Mutations in an antibody Fv designed against multiphosphoryl transfer protein

Target, multiphosphoryl transfer protein from unclassified Chloroflexota (possibly one domain of it): MTSHDLVFRDRYGLHPRAAMRIQQTAGAFRSRVTIQSVTAGGAPVEARSMISLVSAGIRQGDTIRLAAEGEDEAAAVAALRALIEQGVCHP

Starting Fv, numbered sequentially along each chain: VH: DVQLVESGGGLVQPGGSRKLSCAASGFTISSYDMHWVRQAPEMGLEWVAYIDDGLGITYYGDTVKGRFTISRDNPKNTLFLQMTSLRSEDTAMYYCARDDDDDDDPIEEMVYWGQGTSVTVSS VL: NIMLTQSPSSLAVSAGERVTMSCKSTQSLLSKANGYIFLAWYQQKPGQSPKLLIYWASKRYSGVPDRFTGSGSGTDFTLTINSVQPEDLAVYYCHQGILPDTFGGGTKLEIK

In silico complex, binder last:
């Protein structure tokens, strides 16, 4: 399992369009990917689930934990880090 | 002035294929999320497909998933809908639409629409 | 997928009357990340392409007359036209923007 903590960067937080980009990016990998709000202390949510992502309540500036488990876990975490660090939709 | 002009409709046999075009002017097509929406005769609106502004991420309605492909040609400033395995229930007016977004007001709704192009799937 | 149910399917009123139409969603359209509600209303006049009226459940798009009012939260939404004008003859659709997007079945407004 590979994990990485980072600050979520989108002016409107993990809203539907941000969730779509994360879900599609995670879906390119075979590994199971989750996102968790470290700031809010919530449970990890499945990154391939639009409804789970939108419902997670992750805001701009929250510290989140990306985690992936599977054969391509490092590549999955790296791809999602890159997407989030640039500001997903609205930097 | 923002304009969207759809073309490429017409009569096609069941099982056939058709590629629709949406020529954009007044903006750079790759800078905006884009949609296809259709409307069968005397019916309501049905969302068909979406492509994002930079990553090439696509999303499809359940009724067309696996049969239709949204794409764009940035040099030609044109959006496409490639349709395959066409069925009679695909008969509709097909609209392209631009999703509006800015730093102050993300809207994230279809603000600019074309006039549509008609596709008829008939034996 | 999120389903939207509109009612009534059609109605007819006289010019100057107040009209209310409903849209109900099978799931909440509230984004907890920012408090925005991803519900919009579109107007389609006969022979025309749809036009955005309301987004985020209650915000009028630029140029939309203030007689159009959107309201509601969670799963229950309303479009109100406070004093219907002859040019408001159209079908009105609600739309949710949590991909995959869906439209309601529409409410046809006729002017007597």
């Amino acid at each position: 399992m590979t994990s990485h903590d980072l600050v979520f960067r989108d002016r409107y937080g993990l809203h539907p369009r941000a969730a779509m980009r994360i879900q599609q990016t995670a879906g390119a990998f075979r590994s199971r990917v989750t996102i968790q709000s470290v700031t809010a202390g919530g449970a990890p949510v499945e990154a391939r689930s639009m409804i789970s992502l939108v419902s997670a309540g992750i805001r701009q500036g929250d510290t989140i934990r990306l985690a992936a488990e599977g054969e391509d876990e490092a590549a999955a975490v790296a791809a999602l880090r890159a997407l989030i660090e640039q500001g997903v939709c609205h930097p | 002035d923002v304009q969207l002009v759809e073309s490429g409709g017409g009569l096609v046999q069941p099982g056939g294929s058709r590629k629709l075009s949406c020529a954009a002017s007044g903006f750079t097509i790759s800078s905006y999320d884009m949609h296809w929406v259709r409307q069968a005769p005397e019916m309501g609106l049905e969302w068909v497909a979406y492509i994002d502004d930079g990553l090439g991420i696509t999303y499809y309605g359940d009724t067309v998933k696996g049969r239709f492909t949204i794409s764009r040609d940035n040099p030609k400033n044109t959006l496409f809908l490639q349709m395959t395995s066409l069925r009679s229930e695909d008969t509709a007016m097909y609209y392209c639409a631009r999703d509006d977004d800015d730093d102050d007001d993300p809207i994230e709704e279809m603000v600019y629409w074309g006039q549509g192009t008609s596709v008829t799937v008939s034996s | 997928n999120i389903m939207l149910t509109q009612s009534p399917s059609s109605l007819a009123v006289s010019a100057g009357e107040r009209v209310t139409m409903s849209c109900k969603s099978t799931q909440s359209l509230l984004s907890k990340a920012n408090g925005y509600i991803f519900l919009a209303w579109y107007q389609q006049k006969p022979g025309q392409s749809p036009k955005l009226l309301i987004y985020w459940a209650s915000k009028r798009y630029s140029g939309v007359p203030d007689r159009f009012t959107g309201s509601g939260s969670g799963t229950d939404f309303t479009l109100t036209i406070n004093s219907v004008q002859p040019e408001d003859l159209a079908v009105y659709y609600c739309h949710q923007g949590i991909l995959p997007d869906t439209f309601g079945g529409g409410t046809k407004l006729e002017i007597k």

All structures and binding changes described here were predicted by computation, not observed in experiments.

1. VH I57L+D103F replaced Ile57, which lay against target Met20, Arg21 and Gln24, and Asp103, which grazed target Arg11 and Tyr12. Predicted binding was about the same, and the starting design was retained. VH Leu57 lost target Gln24, while the backbones of VH Thr58 and Phe103 hydrogen-bonded to target Gln24 and Arg11, respectively, perhaps compensating.

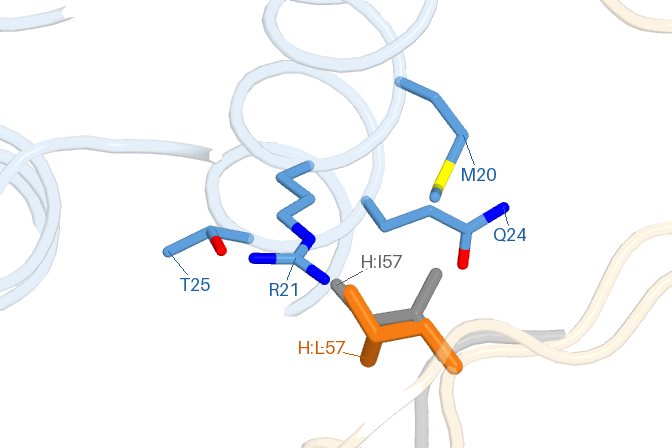
VH I57L near target Met20, Arg21 and Gln24, with the old side chain gray, the new one orange and target residues blue. Dashes in these pictures mark polar contacts in a single prediction; the text goes by what most predictions agree on, which may be fewer bonds.

2. VL A33E altered an alanine resting on target Gly13 and Leu14. Computed binding went down. The mutant could not be placed reliably on the target, so a poor fit for the larger, charged glutamate remained conjecture.

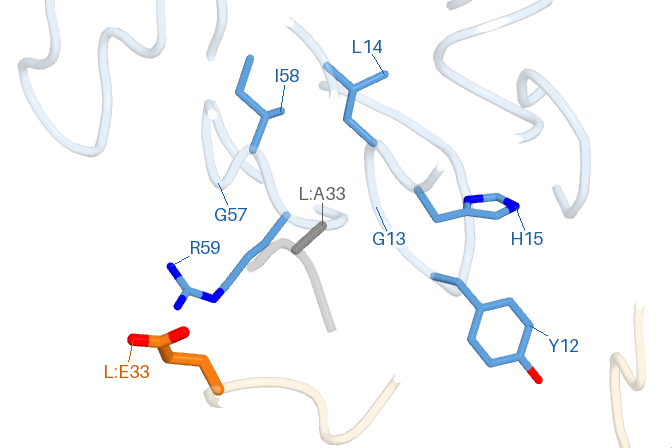
VL A33E overlaid on the earlier pose, near target Gly13 and Leu14.

3. VL F38Y added a hydroxyl to a ring that contacted target Pro16. Predicted binding was much stronger, making this the best design so far. VL Tyr38 reached target His15 as well as Pro16. VH Pro106 and Glu108 engaged target His90, and the VH Asp104 backbone bonded to target Arg11, although VH Leu55 left target Arg21. The polar ring may have suited His15 and helped position CDR-H3.

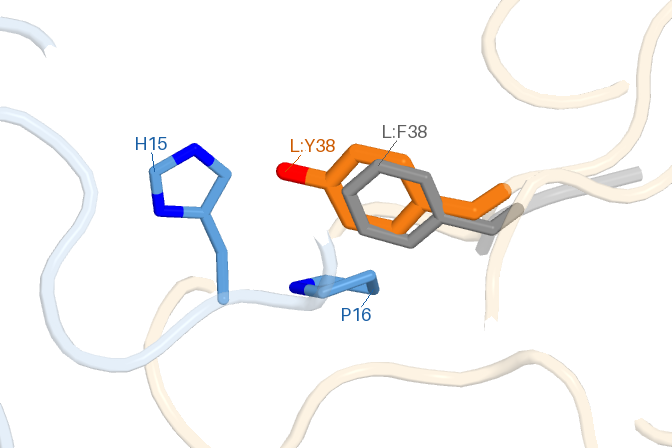
VL F38Y with target His15 and Pro16.

4. VH I57N+P106D changed Ile57, then against target Arg21 and Gln24, and Pro106, against target Tyr12 and His90. The modelled interaction was essentially unchanged, and neither mutation was kept. VH Asn57 touched target Met20 and Gln24, while VH Asp106 added hydrogen bonds to the proline's former partners. These bonds may only have repaid the cost of shielding polar groups from water.

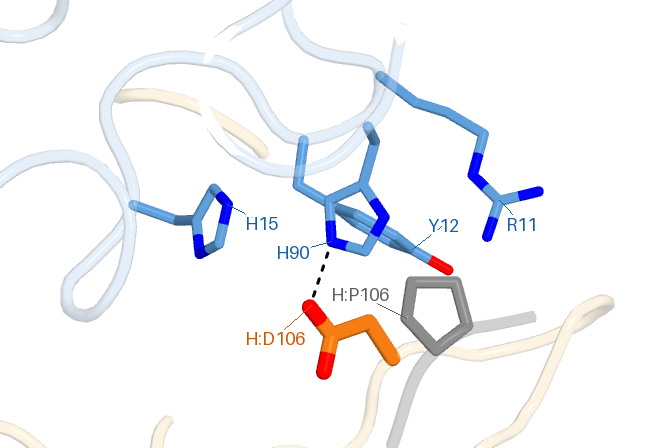
VH P106D with target Tyr12 and His90.

5. VL I98R put a positive charge where isoleucine had met target Pro16. The result was a predicted loss. VL Arg98 preserved that contact and VL Leu99 reached target Arg17, but VH Glu108 lost its hydrogen bond to target His15, a possible cause.

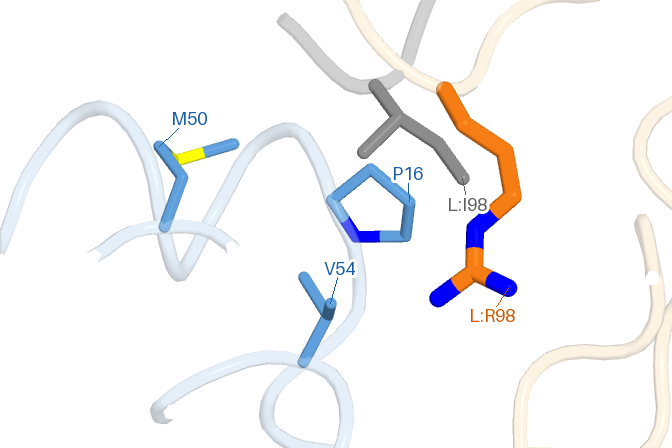
VL I98R with target Pro16, Met50 and Val54.

6. VH E108R reversed the charge of a glutamate that hydrogen-bonded to target His15 and His90 and lay against Arg17. The modelled interaction got weaker. VH Arg108 found no stable partner, and the salt bridges from VH Asp99 to target Arg17 and VH Asp33 to target Arg21 disappeared. This basic patch probably repelled the arginine.

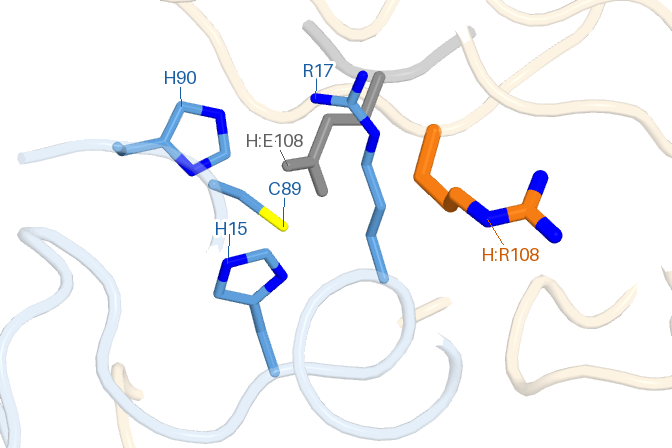
VH E108R with target His15, Arg17 and His90.

7. VL K59N replaced a CDR-L2 lysine with no lasting target contact. Computed binding hardly moved, and the lysine stayed. Asparagine made no lasting contact either, consistent with a position outside the interface.

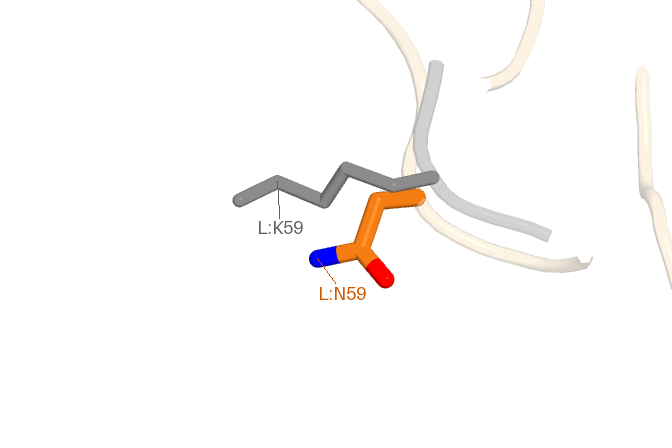
VL K59N, with no target residue near enough to draw.

8. VL Y38L removed the ring lying on target His15 and Pro16. By the model, the mutant was less likely to bind. Leucine held only Pro16, while VH Asp104 and Pro106 lost their links to target Arg11 and His90, again suggesting that tyrosine supported CDR-H3.

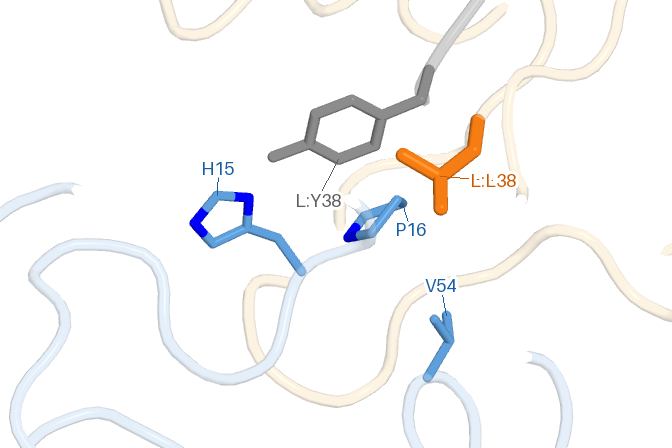
VL Y38L with target His15, Pro16 and Val54.

9. VH D33E+P106D lengthened the acid bridging target Arg17 and Arg21 and replaced the proline beside target Tyr12 and His90. There was no clear predicted gain or loss, and the pair was dropped. VH Glu33 preserved the salt bridges, and VH Asp106 hydrogen-bonded as in mutant 4. The separate effects could not be resolved.

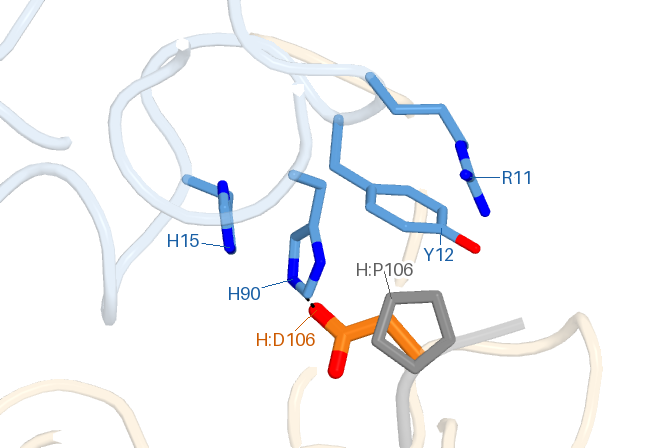
VH P106D with target Arg11, Tyr12, His15 and His90.

10. VH P106T + VL N34Y changed the same proline and an asparagine hydrogen-bonded to the target Tyr12 backbone. Predicted binding was weaker. VH Thr106 kept target Tyr12 but not His90. VL Tyr34 leaned on target Tyr12 and Arg59 and bonded to the Gln60 backbone instead, while VL Ala33 left target Gly13 and Leu14. The ring may have displaced CDR-L1, though either mutation could have been responsible.

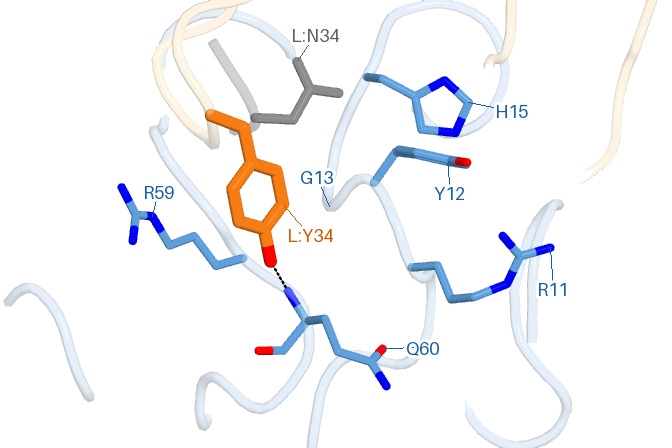
VL N34Y with target Tyr12, Arg59 and Gln60.

11. VL N34F exchanged that asparagine, the partner of the target Tyr12 backbone, for a nonpolar ring. Computed binding went down sharply. Phenylalanine touched Tyr12 without the hydrogen bond, and VH contacts with target Arg11, Arg21 and His90 were lost, despite added VL packing on target Met50, Ile51 and Val54. The small amide probably served as an anchor.

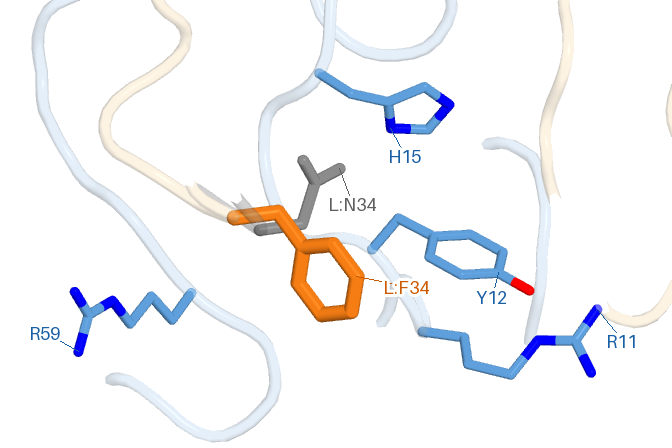
VL N34F with target Arg11, Tyr12 and His15.

12. VH Y50F + VL Y38F removed hydroxyls from VH Tyr50, which touched target Arg17 and Met20 and hydrogen-bonded to Arg21, and VL Tyr38, which touched target His15 and Pro16. A predicted loss followed. VH Phe50 lacked the hydrogen bond, and VL Phe38 no longer reached His15. Undoing mutant 3 could have sufficed, leaving the effect of Y50F uncertain.

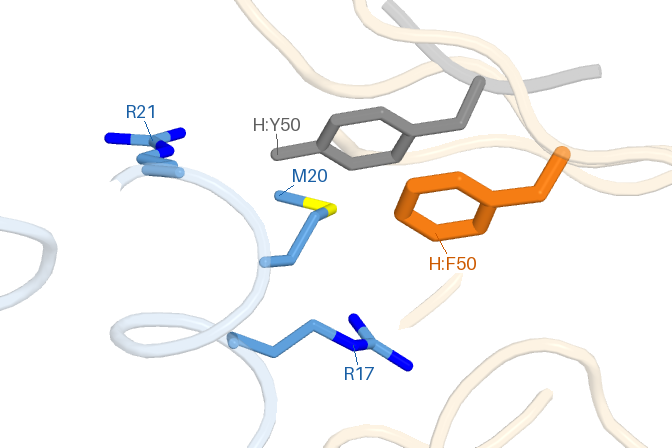
VH Y50F with target Arg17, Met20 and Arg21.

13. VH G54K + VL I98R replaced a glycine without stable target contact and the isoleucine on target Pro16. Computed binding went up, and both mutations joined F38Y in the best design so far. VH Lys54 hydrogen-bonded to the target Cys89 backbone, VL Arg98 stayed on target Pro16, and VL Leu99 reached target Arg17. Because I98R alone had been unfavorable, G54K probably supplied the benefit, independently or together with the arginine.

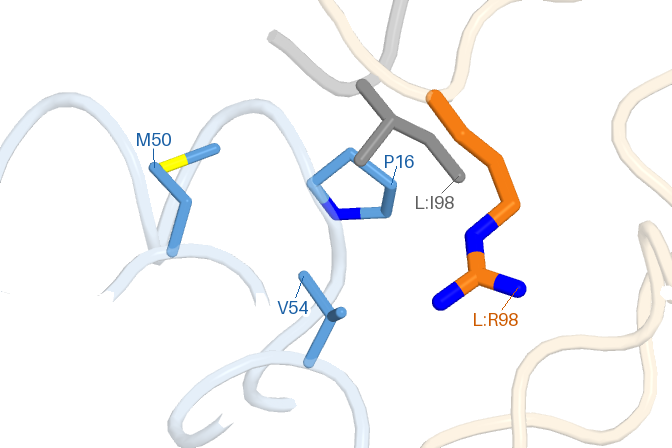
VL I98R beside target Pro16, Met50 and Val54.

14. VH D33E extended the aspartate paired with target Arg17 and Arg21 by one methylene. Predicted binding was much weaker. Those salt bridges survived, but links from VH Asp105, VH Pro106 and VL Leu99 to target Arg11, Tyr12 and Arg17, respectively, did not. The longer acid may have shifted the fit, a cost perhaps masked in mutant 9 by P106D or the different background.

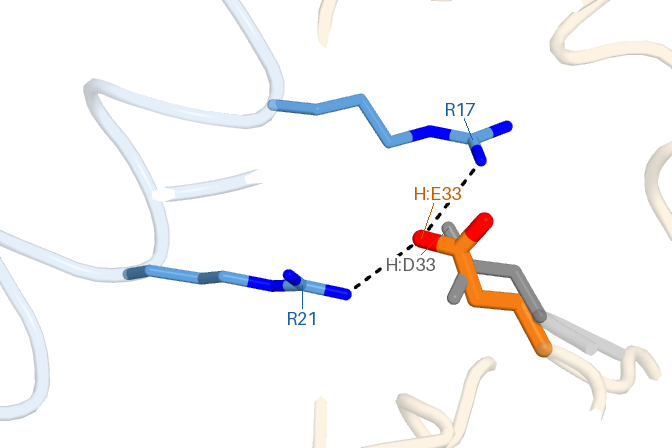
VH D33E with target Arg17 and Arg21.

15. VH D52Y+P106T replaced an aspartate salt-bridged to target Arg21 and the proline contacting target Tyr12 and His90. The mutant was far less likely to bind, by the model. No dependable bound structure emerged to explain this. Removing the charge pair was a plausible cause, but neither mutation was tested alone.

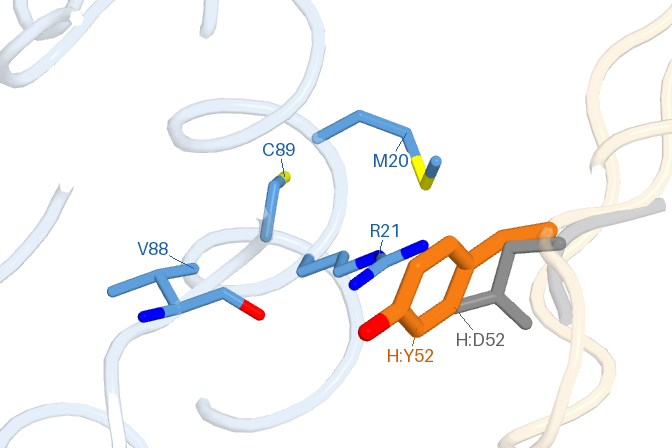
VH D52Y overlaid on the earlier pose, near target Met20, Arg21 and Cys89.

16. VL P100L+D101F changed adjacent CDR-L3 residues, neither in steady contact with the target. The modelled interaction got stronger, and both were kept. VL Phe101 lay against target Arg17 and Met20, while VL Leu100 only brushed target Met20 and Met50. VH Thr58 and Tyr59 gained hydrogen bonds along the target helix, although VH contacts with target Arg11, Tyr12 and Arg21 thinned. Added nonpolar packing probably helped, but the credit could not be divided.

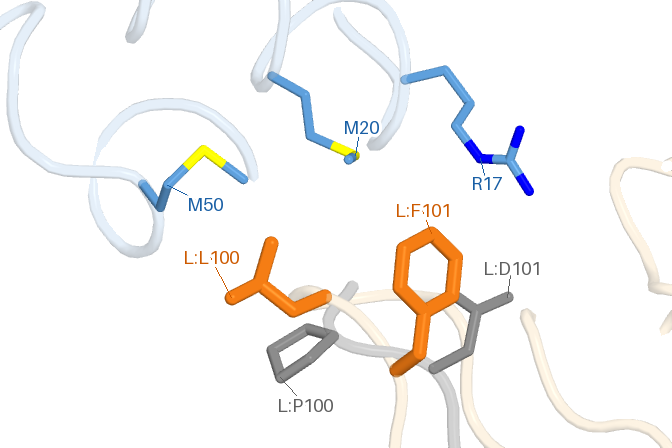
VL P100L+D101F with target Arg17, Met20 and Met50.

The best design overall was mutant 16, carrying VH G54K and VL F38Y+I98R+P100L+D101F, with much stronger predicted binding than the start and a confidently modelled interface.

Final sequence: VH: DVQLVESGGGLVQPGGSRKLSCAASGFTISSYDMHWVRQAPEMGLEWVAYIDDKLGITYYGDTVKGRFTISRDNPKNTLFLQMTSLRSEDTAMYYCARDDDDDDDPIEEMVYWGQGTSVTVSS VL: NIMLTQSPSSLAVSAGERVTMSCKSTQSLLSKANGYIYLAWYQQKPGQSPKLLIYWASKRYSGVPDRFTGSGSGTDFTLTINSVQPEDLAVYYCHQGRLLFTFGGGTKLEIK

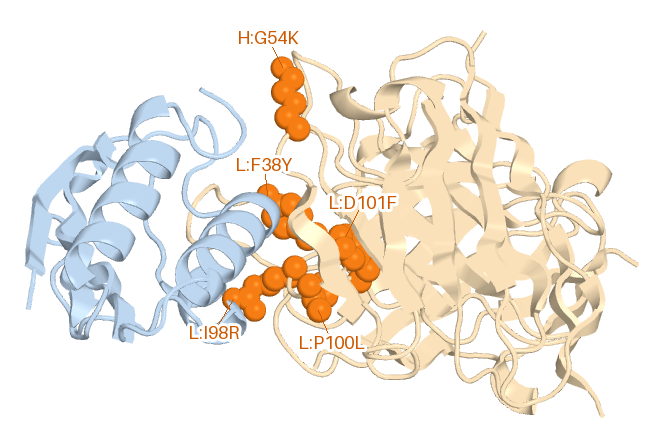
The final complex, with the target pale blue, the binder pale orange and side chains that differ from the start as orange spheres.

The predictions favored acidic side chains facing the target's basic patch: VH Asp33 and Asp99 at target Arg17, VH Asp52 and Asp53 at target Arg21, and VH Glu108 at target His15 and His90. Around these they favored aromatic packing, with VL Tyr38 on target Pro16, and VH Tyr50, VH Tyr59 and VL Phe101 (introduced with Leu100) on target Met20. The target loop from Tyr12 to Leu14 was best matched by small VL Ala33 and hydrogen-bonding VL Asn34. VL Arg98, which ultimately hydrogen-bonded to target Ser55 and the Val54 backbone, was favored only alongside VH Lys54, whose own contact did not persist.

The predictions argued against a positive charge at VH 108, a longer acid alone at VH 33, glutamate at VL 33, aromatic rings at VL 34, and phenylalanine or leucine at VL 38. Extra hydrogen bonds, such as those from VH Asp106, did not guarantee a predicted gain.